Scientist: The target is a Sua5/YciO/YrdC/YwlC family protein from an unclassified Mycoplasma, and the binder is a nanobody.

Target sequence: MNNDKYKDIIICSTDTVCGIGGPVNNETLELLYELKHRPKNKKIMILVGSLEQAQSFPQWNQKATDLAKEKWPGGVSVVINNQGFRMPNCPLLQAYLIANGPIYMSSANISGEAVLTLQEVSNVFPQVTNIYDFCTPSGKPSDIYNLDTGEVIIRNK

Starting design: QLQLVESGGGLVQAGGSMRLSCAASGTTIILEAGWHRQAPGKQRELVARINEYKTVYDDSVKGRFTISRDNTKNTVYLQMNSLKVEDTAVYYCAAFVVILGPGLTVQRYWGQGTQVTVSS

Folding the sequences together gives this model.
Amino acid sequence: MNNDKYKDIIICSTDTVCGIGGPVNNETLELLYELKHRPKNKKIMILVGSLEQAQSFPQWNQKATDLAKEKWPGGVSVVINNQGFRMPNCPLLQAYLIANGPIYMSSANISGEAVLTLQEVSNVFPQVTNIYDFCTPSGKPSDIYNLDTGEVIIRNK
Amino acid sequence: QLQLVESGGGLVQAGGSMRLSCAASGTTIILEAGWHRQAPGKQRELVARINEYKTVYDDSVKGRFTISRDNTKNTVYLQMNSLKVEDTAVYYCAAFVVILGPGLTVQRYWGQGTQVTVSS
């Protein structure tokens, strides 16, 4: 019997910033939009533990593979067919993703404010009980390479 | 070669107390641990779980059961007080662990279970 609708939602550290996420499905998306008060027209990044996981997505193509081979793992997000992907440079998180599958992940930072610790993020989302400390965040957001538009946004410096 | 070894189960009278232990063998780090139980004819259900930041209890055991962990012994405990006949079940330890070695493995493991029988 399920008595916690947030049972599959996870809060964790990453190599960039701490975030909130969950399994790649529509139920998780709806919960994340609700929890973050995020507009539904803003896509949420997918974290993968391996290139093979990224390649399993229908949005993915060879241009994305070539870029990922050059840039991943690390603080680089690849946007292709209106979906962002990233392989974190965080070996424990990579192992988690390989074991449990890719996840949606949204940063827990408040724009323009100091980076939140994992404890602080867990306090913001008290309904989430899956809280994992995988690595020390750099505190800097990922660079964004948008293969749909050709735009590159450098933020990880 | 990771094993989760439960101990502490057995027969107890209603109103009594019992402490379950779960030890993880090998070179591991426990990210989260918990206890589930399964009564005959029922599905396995969460009893309690603990990670570095939070504890969670099923409503049926709040105030009677306490989960704790000893990281130096890689051991998780379930203290069960004010036991009821309805607590009769096989209790399973579960842990979400990092296996340290020449490569990281992160996985959830289950113990074999220990019987708890509460007599009236």

How does this design sit on the target?

Colleague: It has no reliably predicted position, so we begin without contacts to reason from. All the structures and binding outcomes here are computed rather than measured. Residues are numbered sequentially along each chain, not by an antibody scheme. Each candidate is compared with the reference, meaning the best design so far.

Scientist: Does the V106F variant, edited in CDR3, hold on to the target more tightly?

Colleague: Seemingly not; its predicted grip loosens. A compact branched side chain becomes an aromatic ring, but neither version can be placed with confidence, so contacts can't explain the loss. Val106 stays.

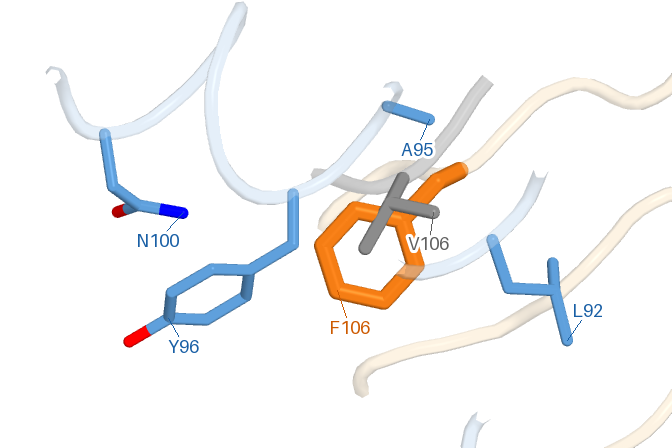
V106F with the old side chain in gray, the new one in orange, and target Leu92, Ala95, Tyr96 and Asn100 in blue. In every panel, a dashed line is a polar contact in that particular model; only those that persist from model to model count as bonds in the text.

Scientist: Does R49L, in CDR2, weaken or strengthen binding?

Colleague: It weakens predicted binding. Leucine lacks arginine's positive charge and hydrogen-bonding groups, which may matter, though the binder's placement is uncertain both before and after. We keep Arg49.

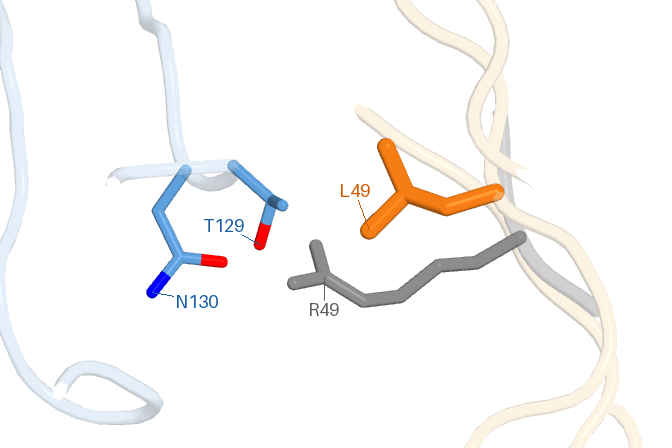
R49L shown with target Thr129 and Asn130.

Scientist: Suppose we introduce R49F instead. What happens to binding?

Colleague: It is predicted to decrease. There is still no dependable structure to interpret, but an aromatic and an aliphatic replacement have now both fallen short, hinting that this position benefits from something polar. The starting design remains the reference.

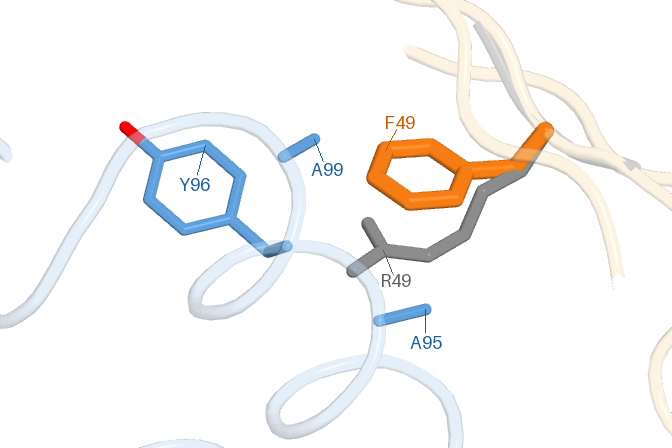
R49F, with the old binder laid onto the new pose, beside target Ala95, Tyr96 and Ala99.

Scientist: Is the effect of L100Y, in CDR3, on affinity positive, negative or null?

Colleague: Strongly positive, by prediction, and this candidate becomes the reference. With Leu100 the binder had no clear placement, and with Tyr100 it settles onto the target. Yet the tyrosine makes no consistent contact there, so its own contacts don't explain the gain. It may favor a loop shape that presents other CDR3 residues well, but that is an inference.

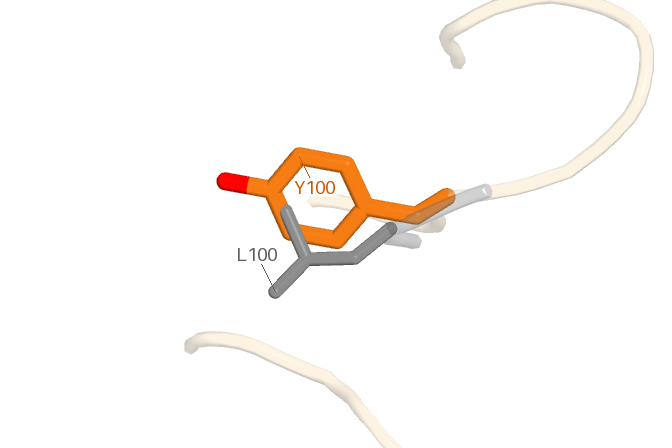
L100Y, with no target residue close enough to be drawn.

Scientist: True or false: compared with the reference, F96D in CDR3 changes binding very little.

Colleague: False; predicted binding deteriorates sharply. The binder's Phe96 rests against target Tyr96 and Tyr132, and with aspartate the complex is no longer well defined. A short, charged side chain probably can't replace that nonpolar contact, and shielding its charge from water would be costly. The edit is dropped.

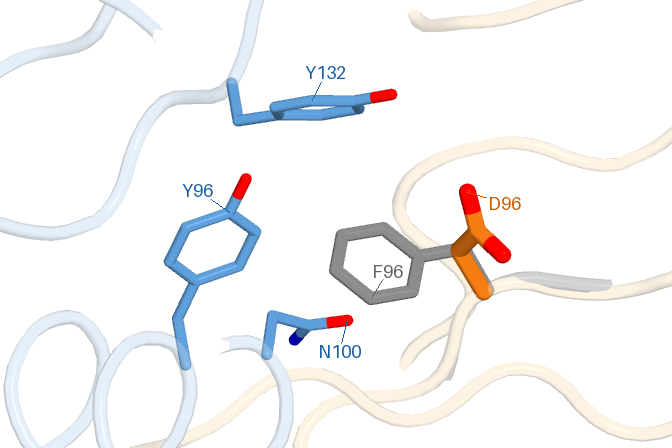
F96D laid onto the earlier design's pose, with target Tyr96, Asn100 and Tyr132.

Scientist: Does Y53W, in CDR2, give a tighter hold?

Colleague: Seemingly not; the modelled hold is far looser. The binder's Tyr53 nestles against target Leu118, Gln119 and Ile131, whereas the tryptophan candidate finds no convincing position. Being aromatic is apparently not enough, and the larger double ring may not fit where tyrosine does. Tyr53 stays.

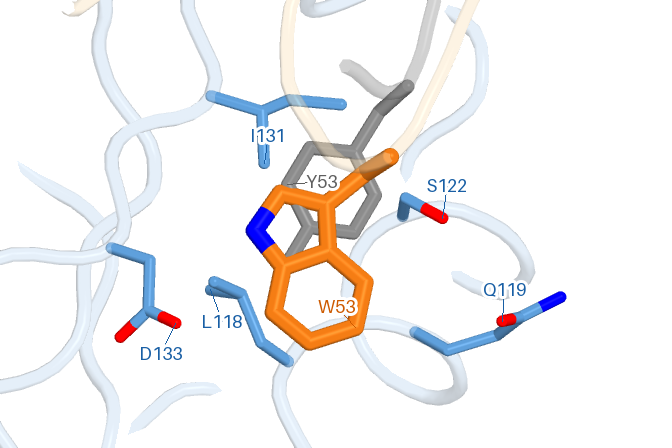
Y53W among target Leu118, Gln119, Ser122, Ile131 and Asp133.

Scientist: Does E32D, in CDR1, weaken or strengthen binding?

Colleague: It strengthens predicted binding. Like the glutamate before it, Asp32 lies against target Tyr132 and hydrogen-bonds to it. The new contact is elsewhere: the binder's Lys54 gains a hydrogen bond to the backbone of target Pro126. Aspartate keeps the charge while being one methylene shorter, which may let the neighboring CDR2 sit closer. E32D joins L100Y in the reference.

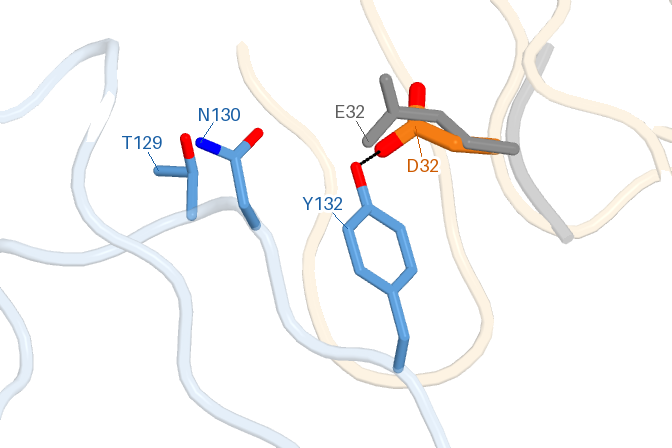
E32D beside target Thr129, Asn130 and Tyr132.

Scientist: If we introduce F96L, what happens to binding?

Colleague: Computed binding increases. Leucine keeps phenylalanine's contacts with target Tyr96 and Tyr132, so a ring isn't required here. Elsewhere, binder Val106 picks up target Leu92, while binder Leu31 loses touch with target Tyr132 and binder Arg49 loses its hydrogen bond to the backbone of target Thr129. A smaller side chain that is still hydrophobic, unlike aspartate, may let CDR3 settle better against the target's helix. F96L is carried forward.

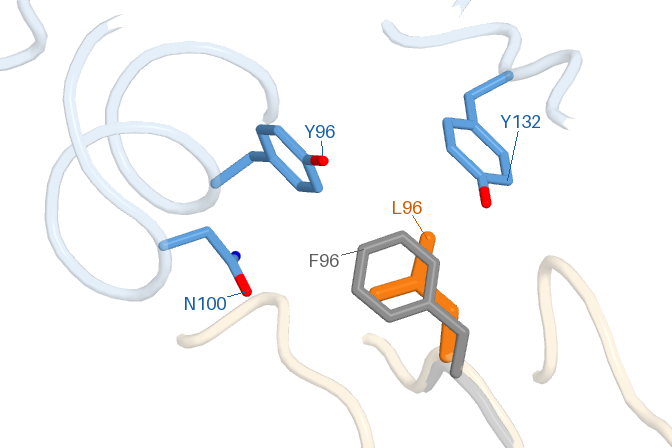
F96L beside target Tyr96, Asn100 and Tyr132.

Scientist: Is the effect of V106W on affinity positive, negative or null?

Colleague: Negative, and the predicted loss is large. The binder's Val106 sits against target Leu92, Ala95 and Tyr96, and its backbone hydrogen-bonds to target Asn100. Tryptophan lies farther along that helix, on Tyr96, Ala99 and Asn100, without the hydrogen bond. Binder Leu96 also parts from target Tyr96, and binder Leu104 from target Ala95. The extra bulk seems to push the loop out of place, so Val106 stays.

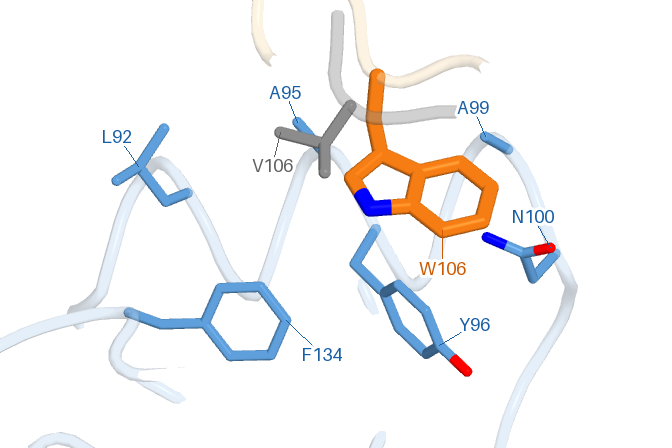
V106W with target Leu92, Ala95, Tyr96, Ala99, Asn100 and Phe134.

Scientist: True or false: R49S makes very little difference to binding.

Colleague: False; modelled binding deteriorates greatly. The binder's Arg49 hydrogen-bonds to Thr129 and Asn130 in a target loop, while serine has no lasting contact with the target. Polarity alone therefore doesn't seem sufficient. Arginine probably succeeds by combining reach with hydrogen-bond donors, which would also account for the leucine and phenylalanine results. The reference keeps it.

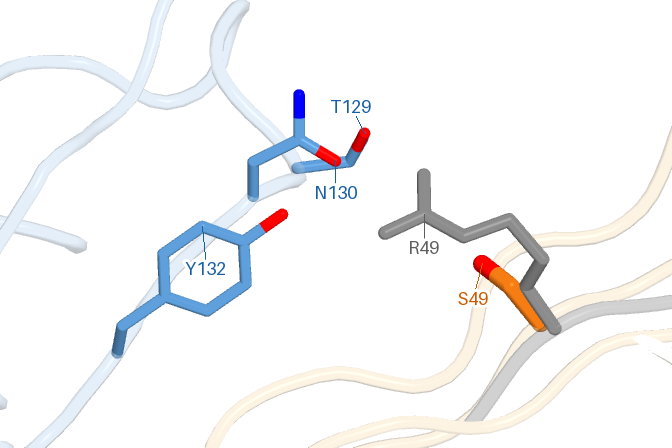
R49S with target Thr129, Asn130 and Tyr132.

Scientist: Does the L104R variant, edited in CDR3, grip the target more tightly?

Colleague: Seemingly not; its predicted grip stays similar. The binder's Leu104 touches target Pro91, Leu92 and Ala95. Arginine keeps Leu92 and Ala95 but loses Pro91, and binder Val98 slips off target Leu92. Arginine's hydrocarbon stem may stand in for leucine while its charged tip stays in water. With no clear gain, the reference is unchanged.

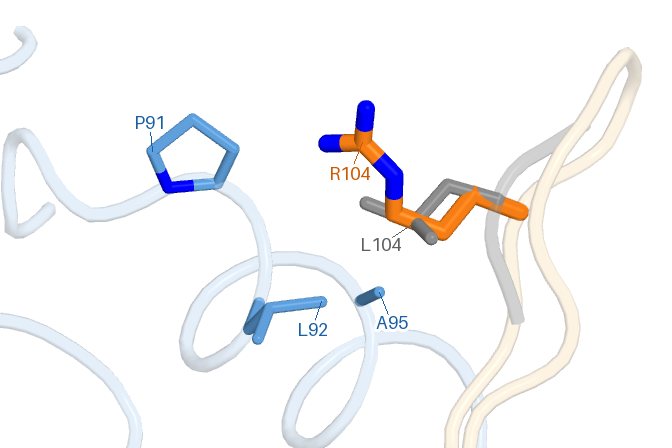
L104R beside target Pro91, Leu92 and Ala95.

Scientist: Does Q107Y, also in CDR3, weaken or strengthen binding?

Colleague: It is expected to weaken it. The binder's Gln107 leans on target Ala99, and tyrosine reaches both Ala99 and Asn100. Those contacts don't explain the decline, but they do show that touching more of the target need not help. We keep Gln107.

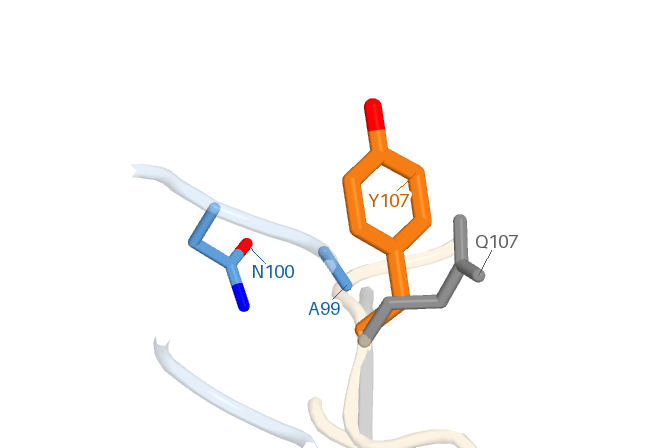
Q107Y beside target Ala99 and Asn100.

Scientist: Say we introduce L104I. What happens to binding?

Colleague: It stays put in the prediction. Isoleucine gives up leucine's contact with target Pro91 but still meets Leu92 and Ala95. It is the same size and similarly hydrophobic, just branched closer to the backbone, and the Pro91 contact looks dispensable. The reference retains Leu104.

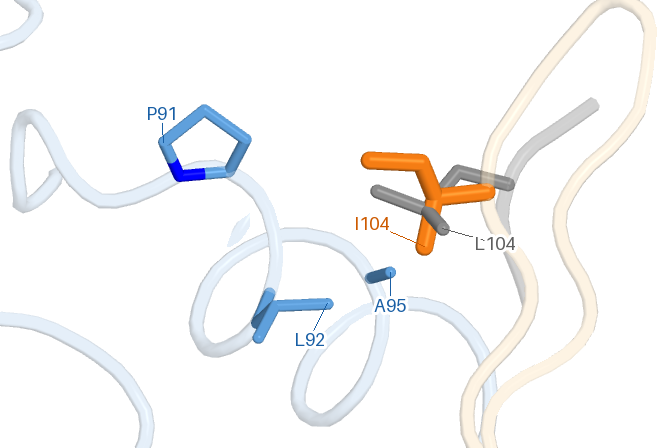
L104I with target Pro91, Leu92 and Ala95.

Scientist: Is N51I, in CDR2, positive, negative or null for affinity?

Colleague: Strongly negative, as computed. The binder's Asn51 hydrogen-bonds to the backbone of target Thr129, and with isoleucine the binder's position becomes uncertain. An amide is a natural partner for exposed backbone, whereas isoleucine's side chain can't form hydrogen bonds. The edit probably removes an anchor, and it is not kept.

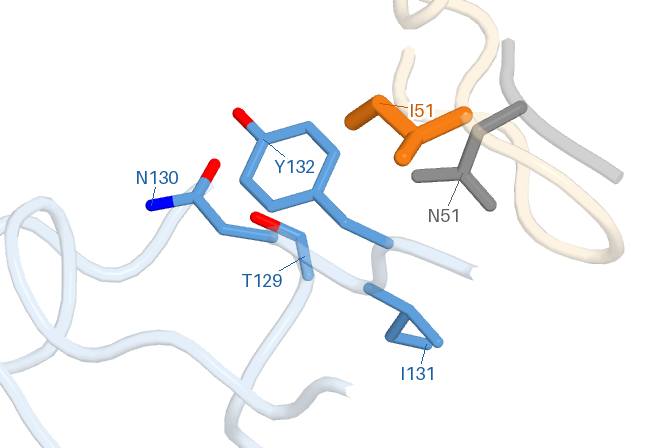
N51I with target Thr129, Asn130, Ile131 and Tyr132.

Scientist: True or false: compared with the reference, V106I changes binding very little.

Colleague: False; predicted binding deteriorates. Isoleucine preserves valine's contacts with target Leu92, Ala95 and Tyr96, but the backbone hydrogen bond to target Asn100 disappears. Binder Arg49 gains packing against target Thr129 and a hydrogen bond to its backbone, evidently without making up the difference. Even one extra carbon may shift CDR3, in keeping with the losses from phenylalanine and tryptophan here. Val106 stays.

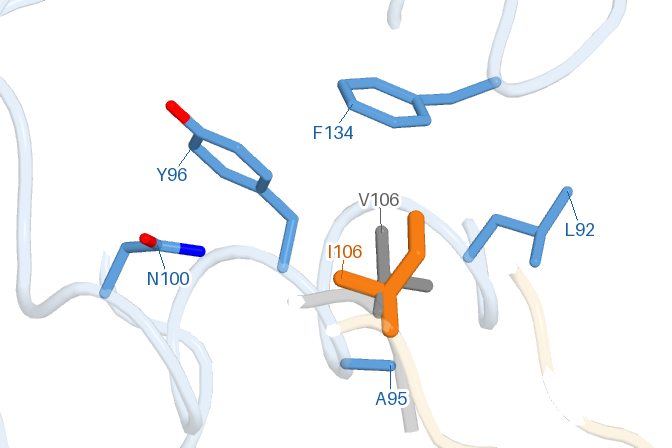
V106I with target Leu92, Ala95, Tyr96, Asn100 and Phe134.

Scientist: Does the D32W variant hold on more tightly?

Colleague: Seemingly not; its modelled grip loosens a great deal. In the current reference, binder Asp32 rests against target Tyr132. With tryptophan, no trustworthy arrangement of the complex emerges. Since shortening glutamate to aspartate helped, there may be too little room for a large ring, though the charge is lost as well. We keep Asp32.

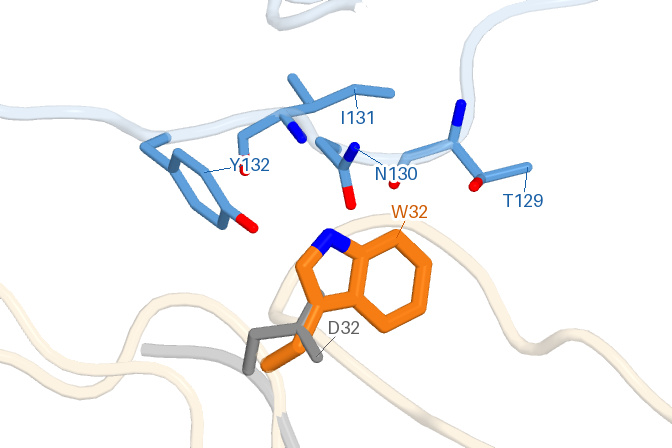
D32W laid onto the earlier design's pose, with target Thr129, Asn130, Ile131 and Tyr132.

Scientist: Does L104P weaken or strengthen binding?

Colleague: Neither; predicted binding is steady. Where leucine lay against target Pro91, Leu92 and Ala95, proline only grazes the latter two, and binder Val98 loses its contact with target Leu92. Proline also restricts the backbone, so tolerating it suggests that little depends on this position. The reference stays as it is.

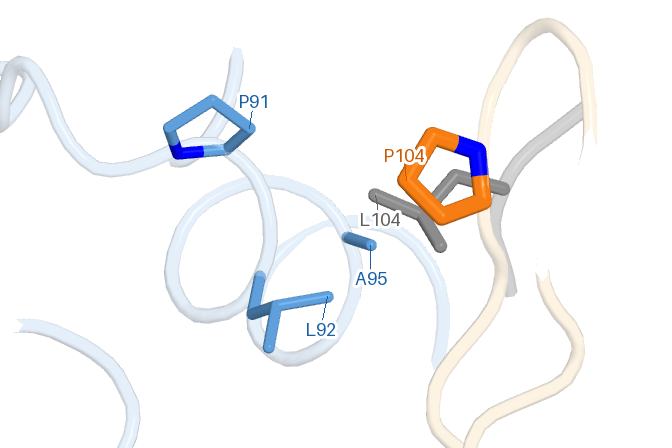
L104P beside target Pro91, Leu92 and Ala95.

Scientist: What happens to binding if we introduce D32I?

Colleague: It is predicted to fall steeply. Aspartate sits against target Tyr132, but the isoleucine candidate can't be placed reliably. Isoleucine is much smaller than tryptophan, so bulk alone is unlikely to explain both losses. This position probably needs polar or acidic character as well as a short side chain. Asp32 stays.

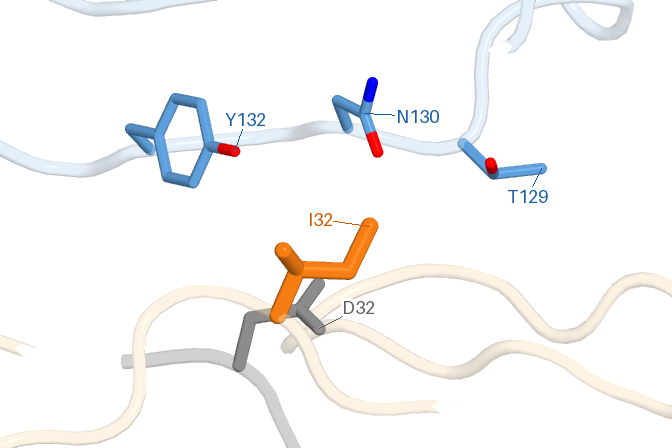
D32I with target Thr129, Asn130 and Tyr132.

Scientist: Which design is best overall?

Colleague: The one carrying L100Y, E32D and F96L. Its predicted binding is far better than the starting design's, and its interface is modelled with confidence.

Final design: QLQLVESGGGLVQAGGSMRLSCAASGTTIILDAGWHRQAPGKQRELVARINEYKTVYDDSVKGRFTISRDNTKNTVYLQMNSLKVEDTAVYYCAALVVIYGPGLTVQRYWGQGTQVTVSS

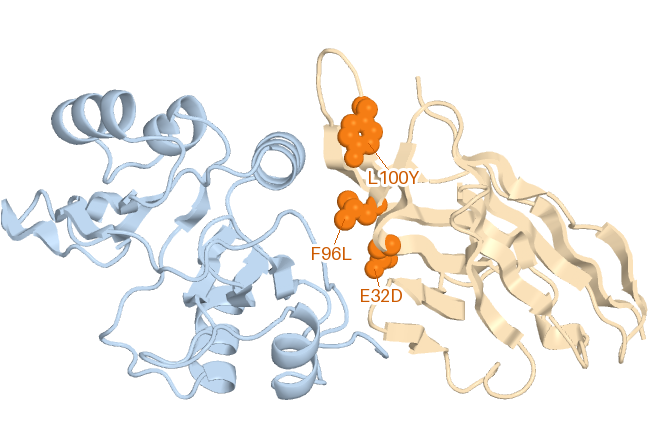
The whole final complex, with the target in pale blue, the binder in pale orange, and the side chains that differ from the start as orange spheres.

Scientist: So what does this target want from a binder?

Colleague: Against the target helix running from Pro91 to Asn100, the predictions favor modestly sized hydrophobic side chains in CDR3. Binder Leu96 spans target Tyr96 and Tyr132, and binder Val106 fits against the helix while its backbone bonds to target Asn100. Binder Val98, Leu104 and Gln107 complete that patch, with position 104 accepting quite different side chains. Tyrosine is strongly favored over leucine at binder position 100, apparently through an indirect effect.

Along the target's loop from Pro126 to Tyr132, the predictions favor polar side chains of suitable length. Binder Arg49 bonds to target Thr129 and Asn130, while binder Asn51 and Lys54 bond to the loop's backbone. Target Tyr132 is met by the binder's short, acidic Asp32 and by a hydrogen bond from its Arg108. Binder Tyr53 adds packing against target Leu118, Gln119 and Ile131, as binder Val56 does against target Thr129. The roles of Lys54, Val56, Val98 and Arg108 rest on modelled contacts alone, since none was edited.

On the binder, the predictions argue against anything larger than valine at 106, tryptophan at 53, tyrosine at 107 and aspartate at 96. They also disfavor hydrophobic replacements at 32, 49 and 51, and a side chain at 49 too short to reach the target.